# Design review: a minibinder for an aldolase/citrate lyase family protein

The target is an aldolase/citrate lyase family protein from Gammaproteobacteria.

Target sequence: AIVLSRIESAAQVQRAIEAAFFTPLGKRGITGGRITGFGRLPLPEYIDLANRQAPIIPMIESRAGVEALSEILQLPGVGMIMEGALDLSLDLDLGPAPLHPQVWQALQGMADACLGAGIPFCANPRTPEQNAVWRARGVRSFLAGEDRGLLHNALKARLHSLQQ

Starting binder: SFNVLLAIKQRNKDGEIEWIFVMFHGVTEEELEEIEELAKELLEDNDDDDFVVEEAEVIVTSS

A model of the two together, with the target as the first chain:
């Protein structure tokens, strides 16, 4: 899989598909790119397997990205859509407010589009209430966080625990 | 350096399959090895009552 930050157009995604995939799906050469996990298959089967196992994961985290999502979902090779609520809130000029109702509304619209296209939507629930809503809607892919954020949260939790 | 996605397939306490992702940014080759060891440890130290880790994959992503 290849995660593409701040995707704002189908053209960006198409270029990544062409760079990441072996013919016929893309233009990746057999000697190019990094591929993990497989060295035992015959070469034609390896190419077919790698194309199926290396999906493109656009992260949608701006107004332009949300507006482009329906077109992005039509591209072959898109395996999952990841939301970026914090950056979306900043792009919508709402401040750092990932819980803002306008962001939440956009995320629900994105999830609907993904489900309608048969593409997993990867949510980053920030409250137990959001987690429950996503699960009730059938979302089963979740972003647990990023290294810097997780370290920060773990440190805060540890500092709190030392005061109890 | 590279960006890395740790992909964890787990079965929750309701028996449902979930995929959990963790992103790591600006990872060196040494740090990549450490993340691969973490993935292995998640599979080996799988004693939580609330979920069972069934797969843990480290995926190098484009920057």

All structures and binding outcomes here are computed predictions, and none comes from an experiment.

## Step 1: F to Q at position 24, T to I at position 61

If Q24 and I61 are introduced into the binder, binding is predicted to weaken. In the starting design, which is the baseline, F24 on the second strand grazes target D147, and T61 on the third grazes target A1. The variant cannot be placed reliably, and such light contacts do not reveal which swap is responsible.

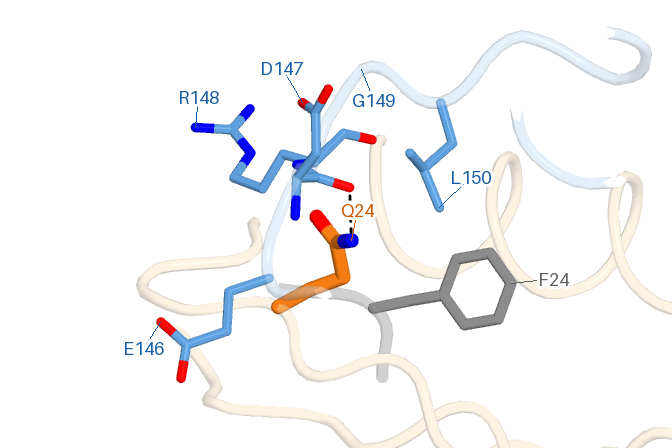
F to Q at position 24, old side chain in gray and new in orange, with target residues E146 through L150 in blue. The close-ups each come from a single predicted structure, whose polar contacts are dashed; the discussion ignores those that don't recur across predictions.

## Step 2: E to I at position 16, S to D at position 62

In the I16/D62 variant, modelled binding is about as strong as in the baseline. On the binder's second strand, E16 forms a salt bridge with target R140, whereas I16 rests against that arginine. Position 62 makes no lasting contact either way. New packing of binder E18 on target R140 and binder F51 on target H160 may offset the lost charge pair. Neither swap is kept.

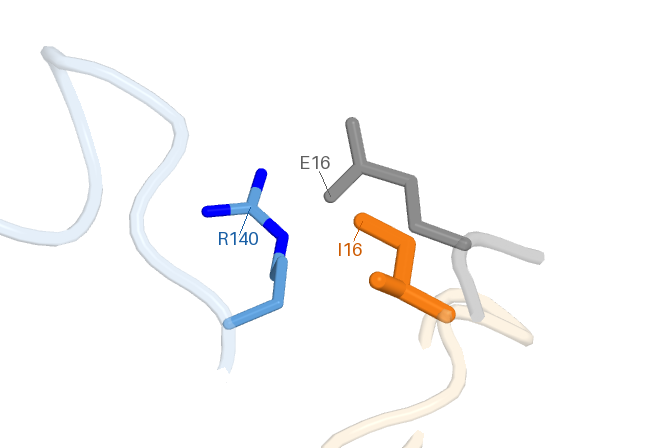
E to I at position 16, beside target R140.

## Step 3: Q to V at position 10, H to N at position 25

Predicted binding, given V10 and N25, stays level. Binder loop residue H25 hydrogen-bonds to target E146 and, through its backbone, to D147; N25 holds neither. V10, on the first strand, only brushes target Q163. Binder F21 loses target L143, but binder E18 gains packing on target R140, and binder L42 and D45 reach target K156, perhaps compensating. The baseline stands.

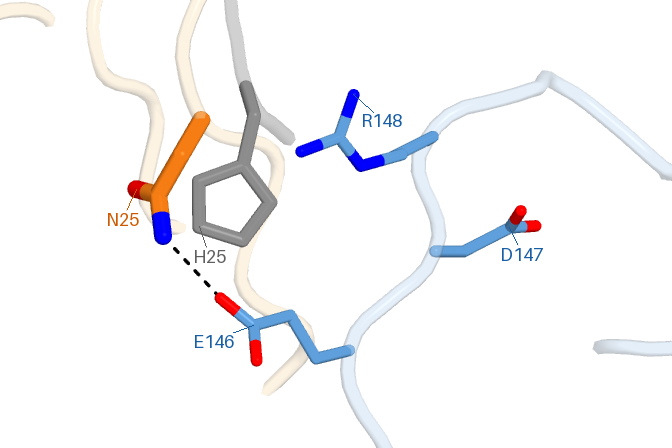
H to N at position 25, near target E146, D147 and R148.

## Step 4: L to E at position 5, F to G at 21, V to A at 58, I to F at 59

With these swaps in place, predicted binding is far weaker than for the baseline, and no dependable pose emerges. Binder F21 normally lies against target M80, C122 and L143, and binder L5, on the first strand, against target V3. Glycine removes the ring and glutamate brings charge to a nonpolar contact. Those are likelier causes than the peripheral swaps at 58 and 59, though nothing is isolated.

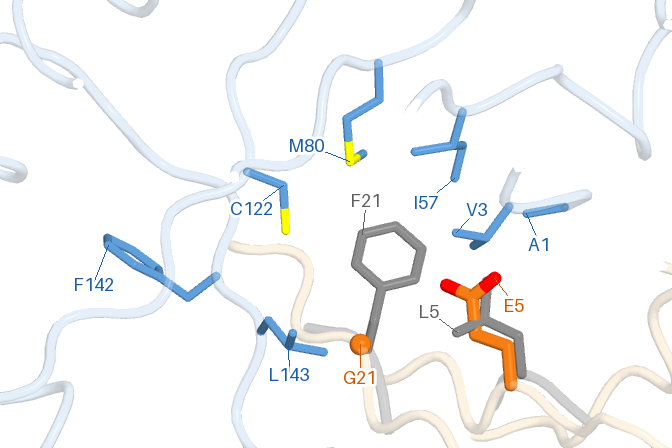
F to G at position 21 and L to E at position 5, with target V3, M80, C122 and L143.

## Step 5: F to L at position 21, T to L at position 61

If both leucines are introduced, binding is expected to weaken. The binder no longer settles convincingly on the target. Leucine is hydrophobic but may cover target M80, C122 and L143 less well than a flat ring. The swap at 61, beside target A1, could also contribute.

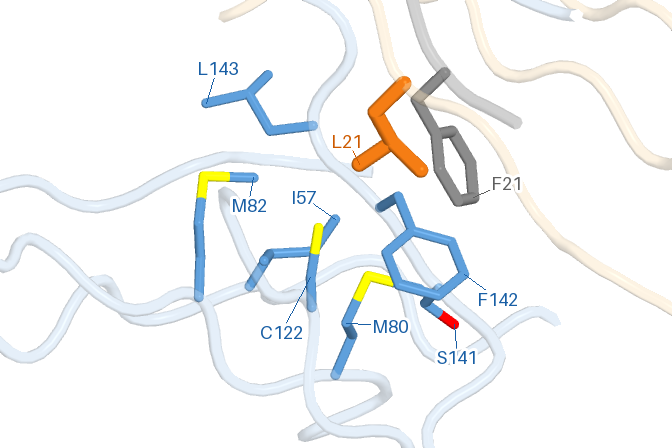
F to L at position 21, among target M80, M82, C122 and L143.

## Step 6: L to R at position 5, E to K at 16 and 18, F to D at 21

In this variant, computed binding is far weaker than in the baseline, with no trustworthy placement. Binder E16 and E18 ordinarily form salt bridges with target R140 and R135, so lysines would face like charges. Binder R5 and D21 would put charges against hydrophobic surface. Any of these mismatches could contribute.

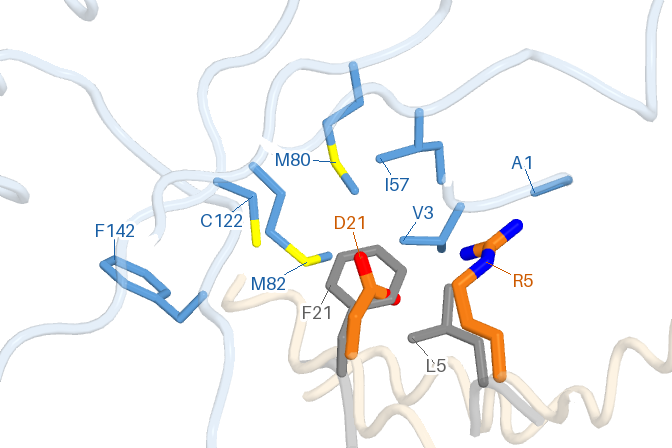
F to D at position 21 and L to R at position 5, overlaid on the baseline pose near target V3, M80 and C122.

## Step 7: F to I at position 21, M to Y at position 23

Predicted binding, given I21 and Y23, drops, and the pose becomes uncertain. In the baseline, M23 shares the second strand with F21 and lies against target V3, M59, M82, L143 and E146. A rigid, bulky tyrosine may not fit where flexible methionine does, although the ring at 21 is lost simultaneously.

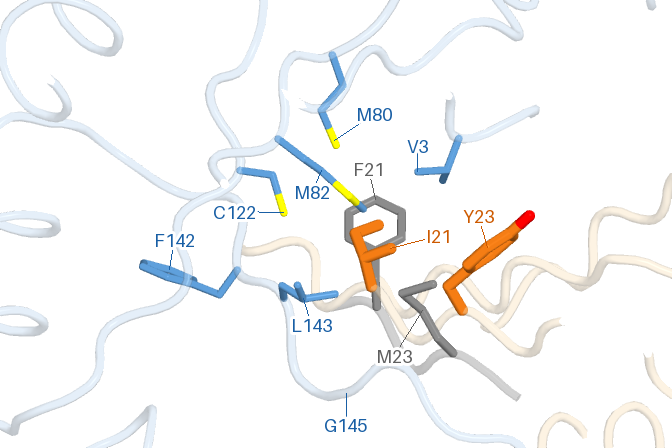
F to I at position 21 and M to Y at position 23, with target V3, M80, M82 and L143.

## Step 8: F to K at position 21, M to L at position 23

With K21 and L23 in place, modelled binding is weaker than for the baseline. No reliable complex is available to inspect. Burying a charged lysine against target M80, C122 and L143 is a plausible cost, but it cannot be separated from the milder swap at 23.

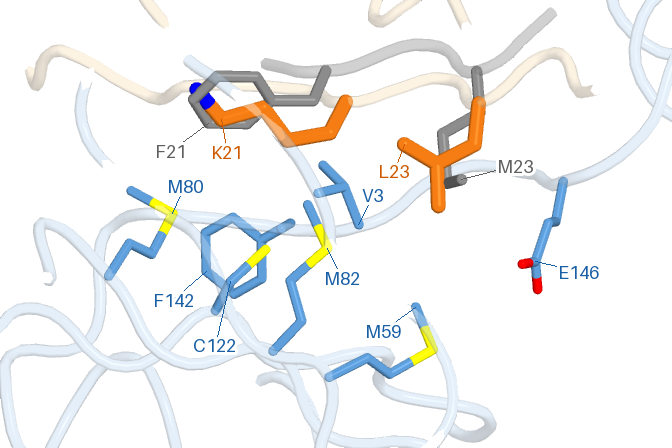
F to K at position 21 and M to L at position 23, with target M59, M80, M82 and C122.

## Step 9: F to I at position 21, L to Y at position 32

If I21 and Y32 are introduced, binding is predicted to stay about the same. The pose shifts: binder I21 loses target M80 and C122 but retains L143 and the backbone hydrogen bonds to F142 and A144. Position 32, on the binder's helix, has no stable contact before or after.

Isoleucine thus seems tolerable at 21, which points to Y23 as the problem in step 7, unless Y32 compensates here. The starting design remains the baseline.

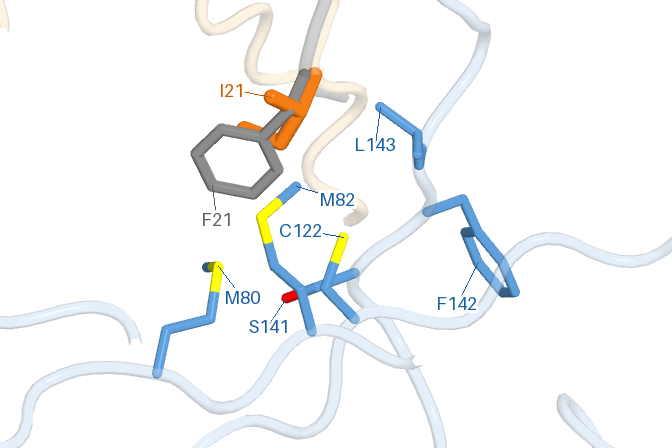
F to I at position 21, with target M80, C122, F142 and L143.

## Step 10: L to F at position 5, E to F at 16, F to L at 21, F to T at 24

In this variant, predicted binding is far weaker than in the baseline, and the binder finds no clear seat. The swaps remove the salt bridge to target R140, add bulk beside V3, and shrink the side chains facing M80 and D147. The loss exceeds that in step 5, which shares L21, suggesting that the other swaps add to the damage.

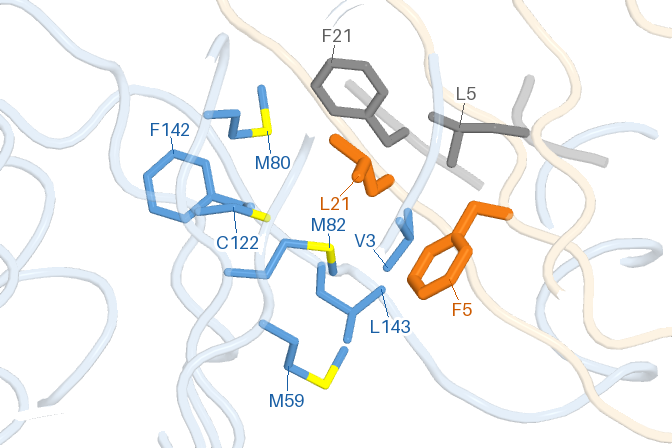
F to L at position 21 and L to F at position 5, with target V3, M80, C122 and L143.

## Step 11: E to K at position 18, V to S at position 22

Computed binding, given K18 and S22, drops, leaving the pose unresolved. Lysine reverses the charge that pairs with target R135, while serine replaces a valine lightly touching target A144, G145 and L150. Repulsion is a reasonable explanation, but serine also favors a strand less than valine does.

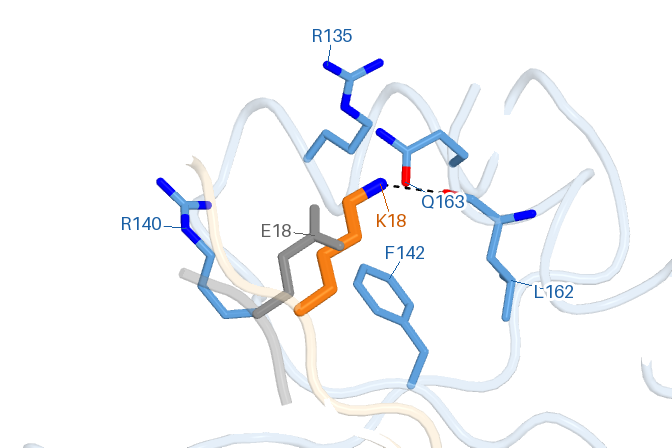
E to K at position 18, near target R135, R140 and F142.

## Step 12: F to Y at position 2, I to F at position 59

With Y2 and F59 in place, predicted binding is stronger than for the baseline. On the binder's third strand, I59 only skims target A1, whereas the broader F59 packs against it. Position 2 has no persistent contact either way, so F59 is the likelier contributor, though it is not tested alone. Both swaps enter the baseline.

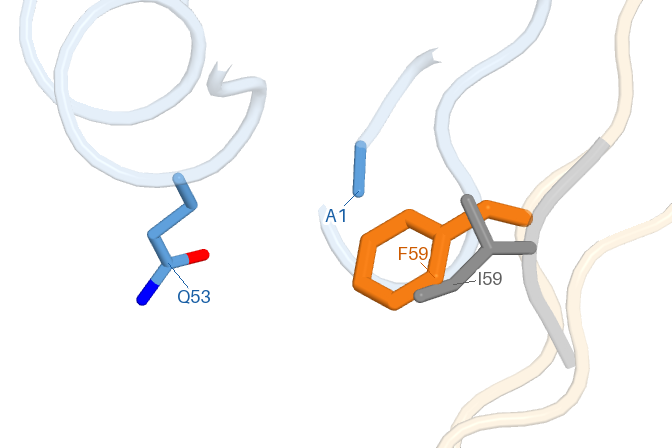
I to F at position 59, with target A1 and Q53.

## Step 13: M to I at position 23, E to L at position 54

If I23 and L54 are introduced, binding is expected to improve. Binder I23 keeps the backbone hydrogen bonds to target G145 and D147 and the packing on M82, L143 and E146, but loses V3 and M59. Position 54, on the third strand, remains without a steady partner. The contacts do not explain the gain; isoleucine's preference for strands might. Both swaps carry forward.

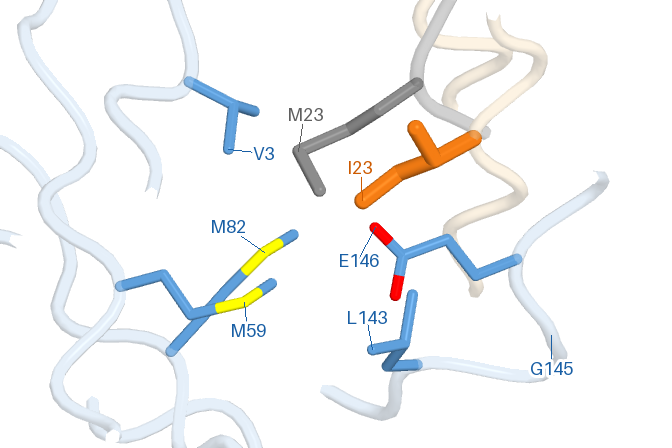
M to I at position 23, among target V3, M59, M82, L143 and E146.

## Step 14: D to E at position 14, E to L at 31, D to S at 47, T to H at 61

In this variant, modelled binding is stronger than in the baseline. Binder T61 merely grazes target I2, while H61 lies against it and hydrogen-bonds to the backbone of target A1, as suits a ring with polar nitrogens. The helix swap at 31 gives up target H152, and loop positions 14 and 47 stay disengaged.

The pose also shifts, with binder H25 gaining a backbone hydrogen bond to target D147 and binder W19 losing target S141. H61 is a plausible but unproven source of the gain. All these swaps are kept.

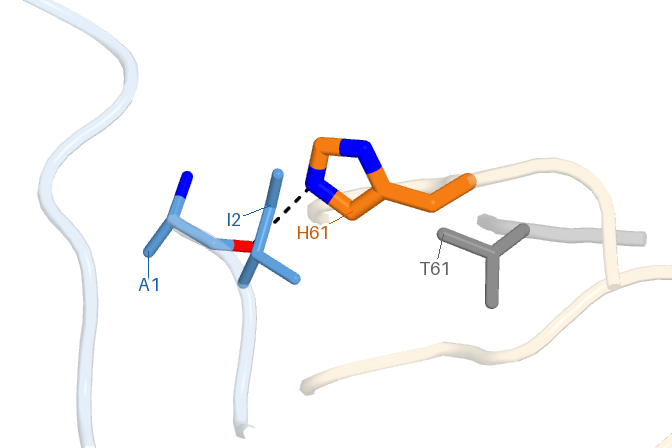
T to H at position 61, beside target A1 and I2.

## Step 15: G to D at position 26, K to R at position 40

Predicted binding, given D26 and R40, rises. Neither the binder's loop position 26 nor its helix position 40 steadily touches the target before or after, so the contacts offer no explanation. Both swaps join the baseline.

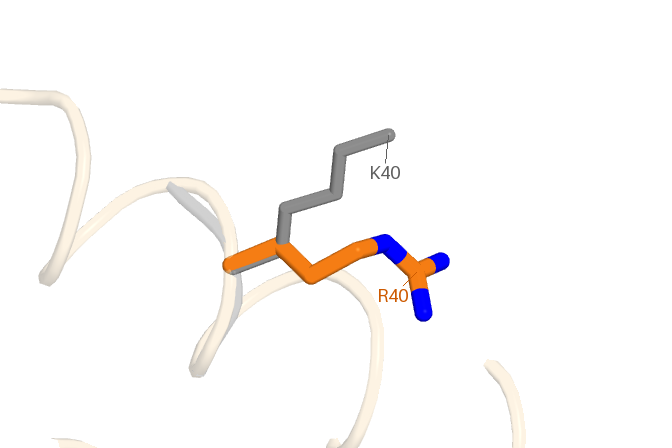
K to R at position 40, with the earlier binder overlaid on the new pose and no target residue near enough to draw.

## Step 16: E to W at position 18, I to H at position 23

With W18 and H23 in place, predicted binding is far weaker than for the baseline. Binder W18 lies across target R135, R140 and F142 but cannot form the salt bridge to R135. Binder H23 retains the backbone hydrogen bonds and target V3, which I23 also touches in this baseline, yet loses L143 and E146. The lost charge pair, a polar ring in a largely nonpolar site, or both may be responsible. Neither swap is kept.

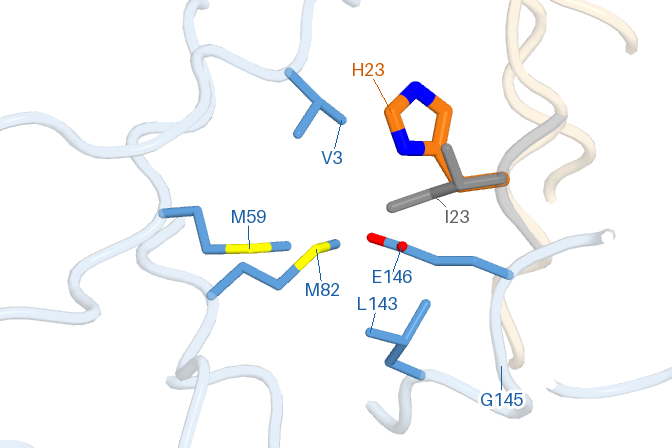
I to H at position 23, with target V3, L143, G145 and E146.

## The resulting design and what the predictions favor

The best design comes from step 15. It carries the swaps from steps 12 through 15 and is predicted to bind far better than the start.

Its sequence: SYNVLLAIKQRNKEGEIEWIFVIFHDVTEELLEEIEELARELLEDNSDDDFVVLEAEVFVHSS

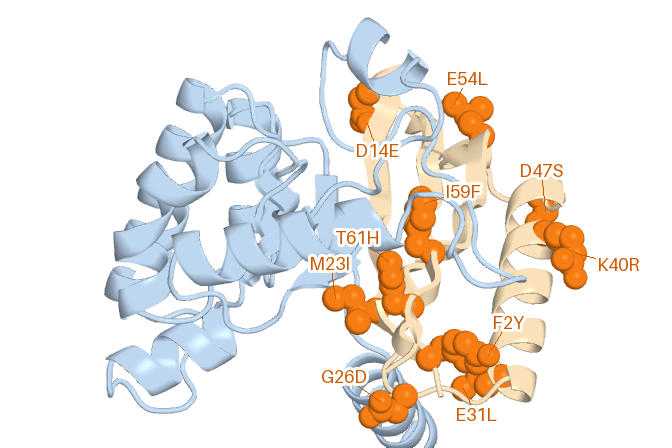
The whole final complex, target in pale blue and binder in pale orange, with side chains that differ from the start as orange spheres.

The predictions favor a binder strand that pairs with target residues R140 to D147 through the backbones of binder W19, F21 and I23. Position 21 suits a hydrophobic side chain: phenylalanine covers target M80, M82, C122 and L143, and isoleucine is tolerated in one pairing. Position 23 suits isoleucine or methionine. Binder L5, I20 and F24 add packing on target V3, F142 and D147, respectively.

Around this core, the predictions favor glutamate at 18, facing target R135, and rings at 59 and 61 against target A1 and I2. The polar contacts of binder E16 and H25 appear more replaceable.

The swaps to avoid are those seen only in variants predicted to bind worse, chiefly charge at 5 or 21, glycine or leucine at 21, tyrosine or histidine at 23, loss of the acid at 18, and polar replacements for F24. Every step combines swaps, so each of these preferences remains an inference.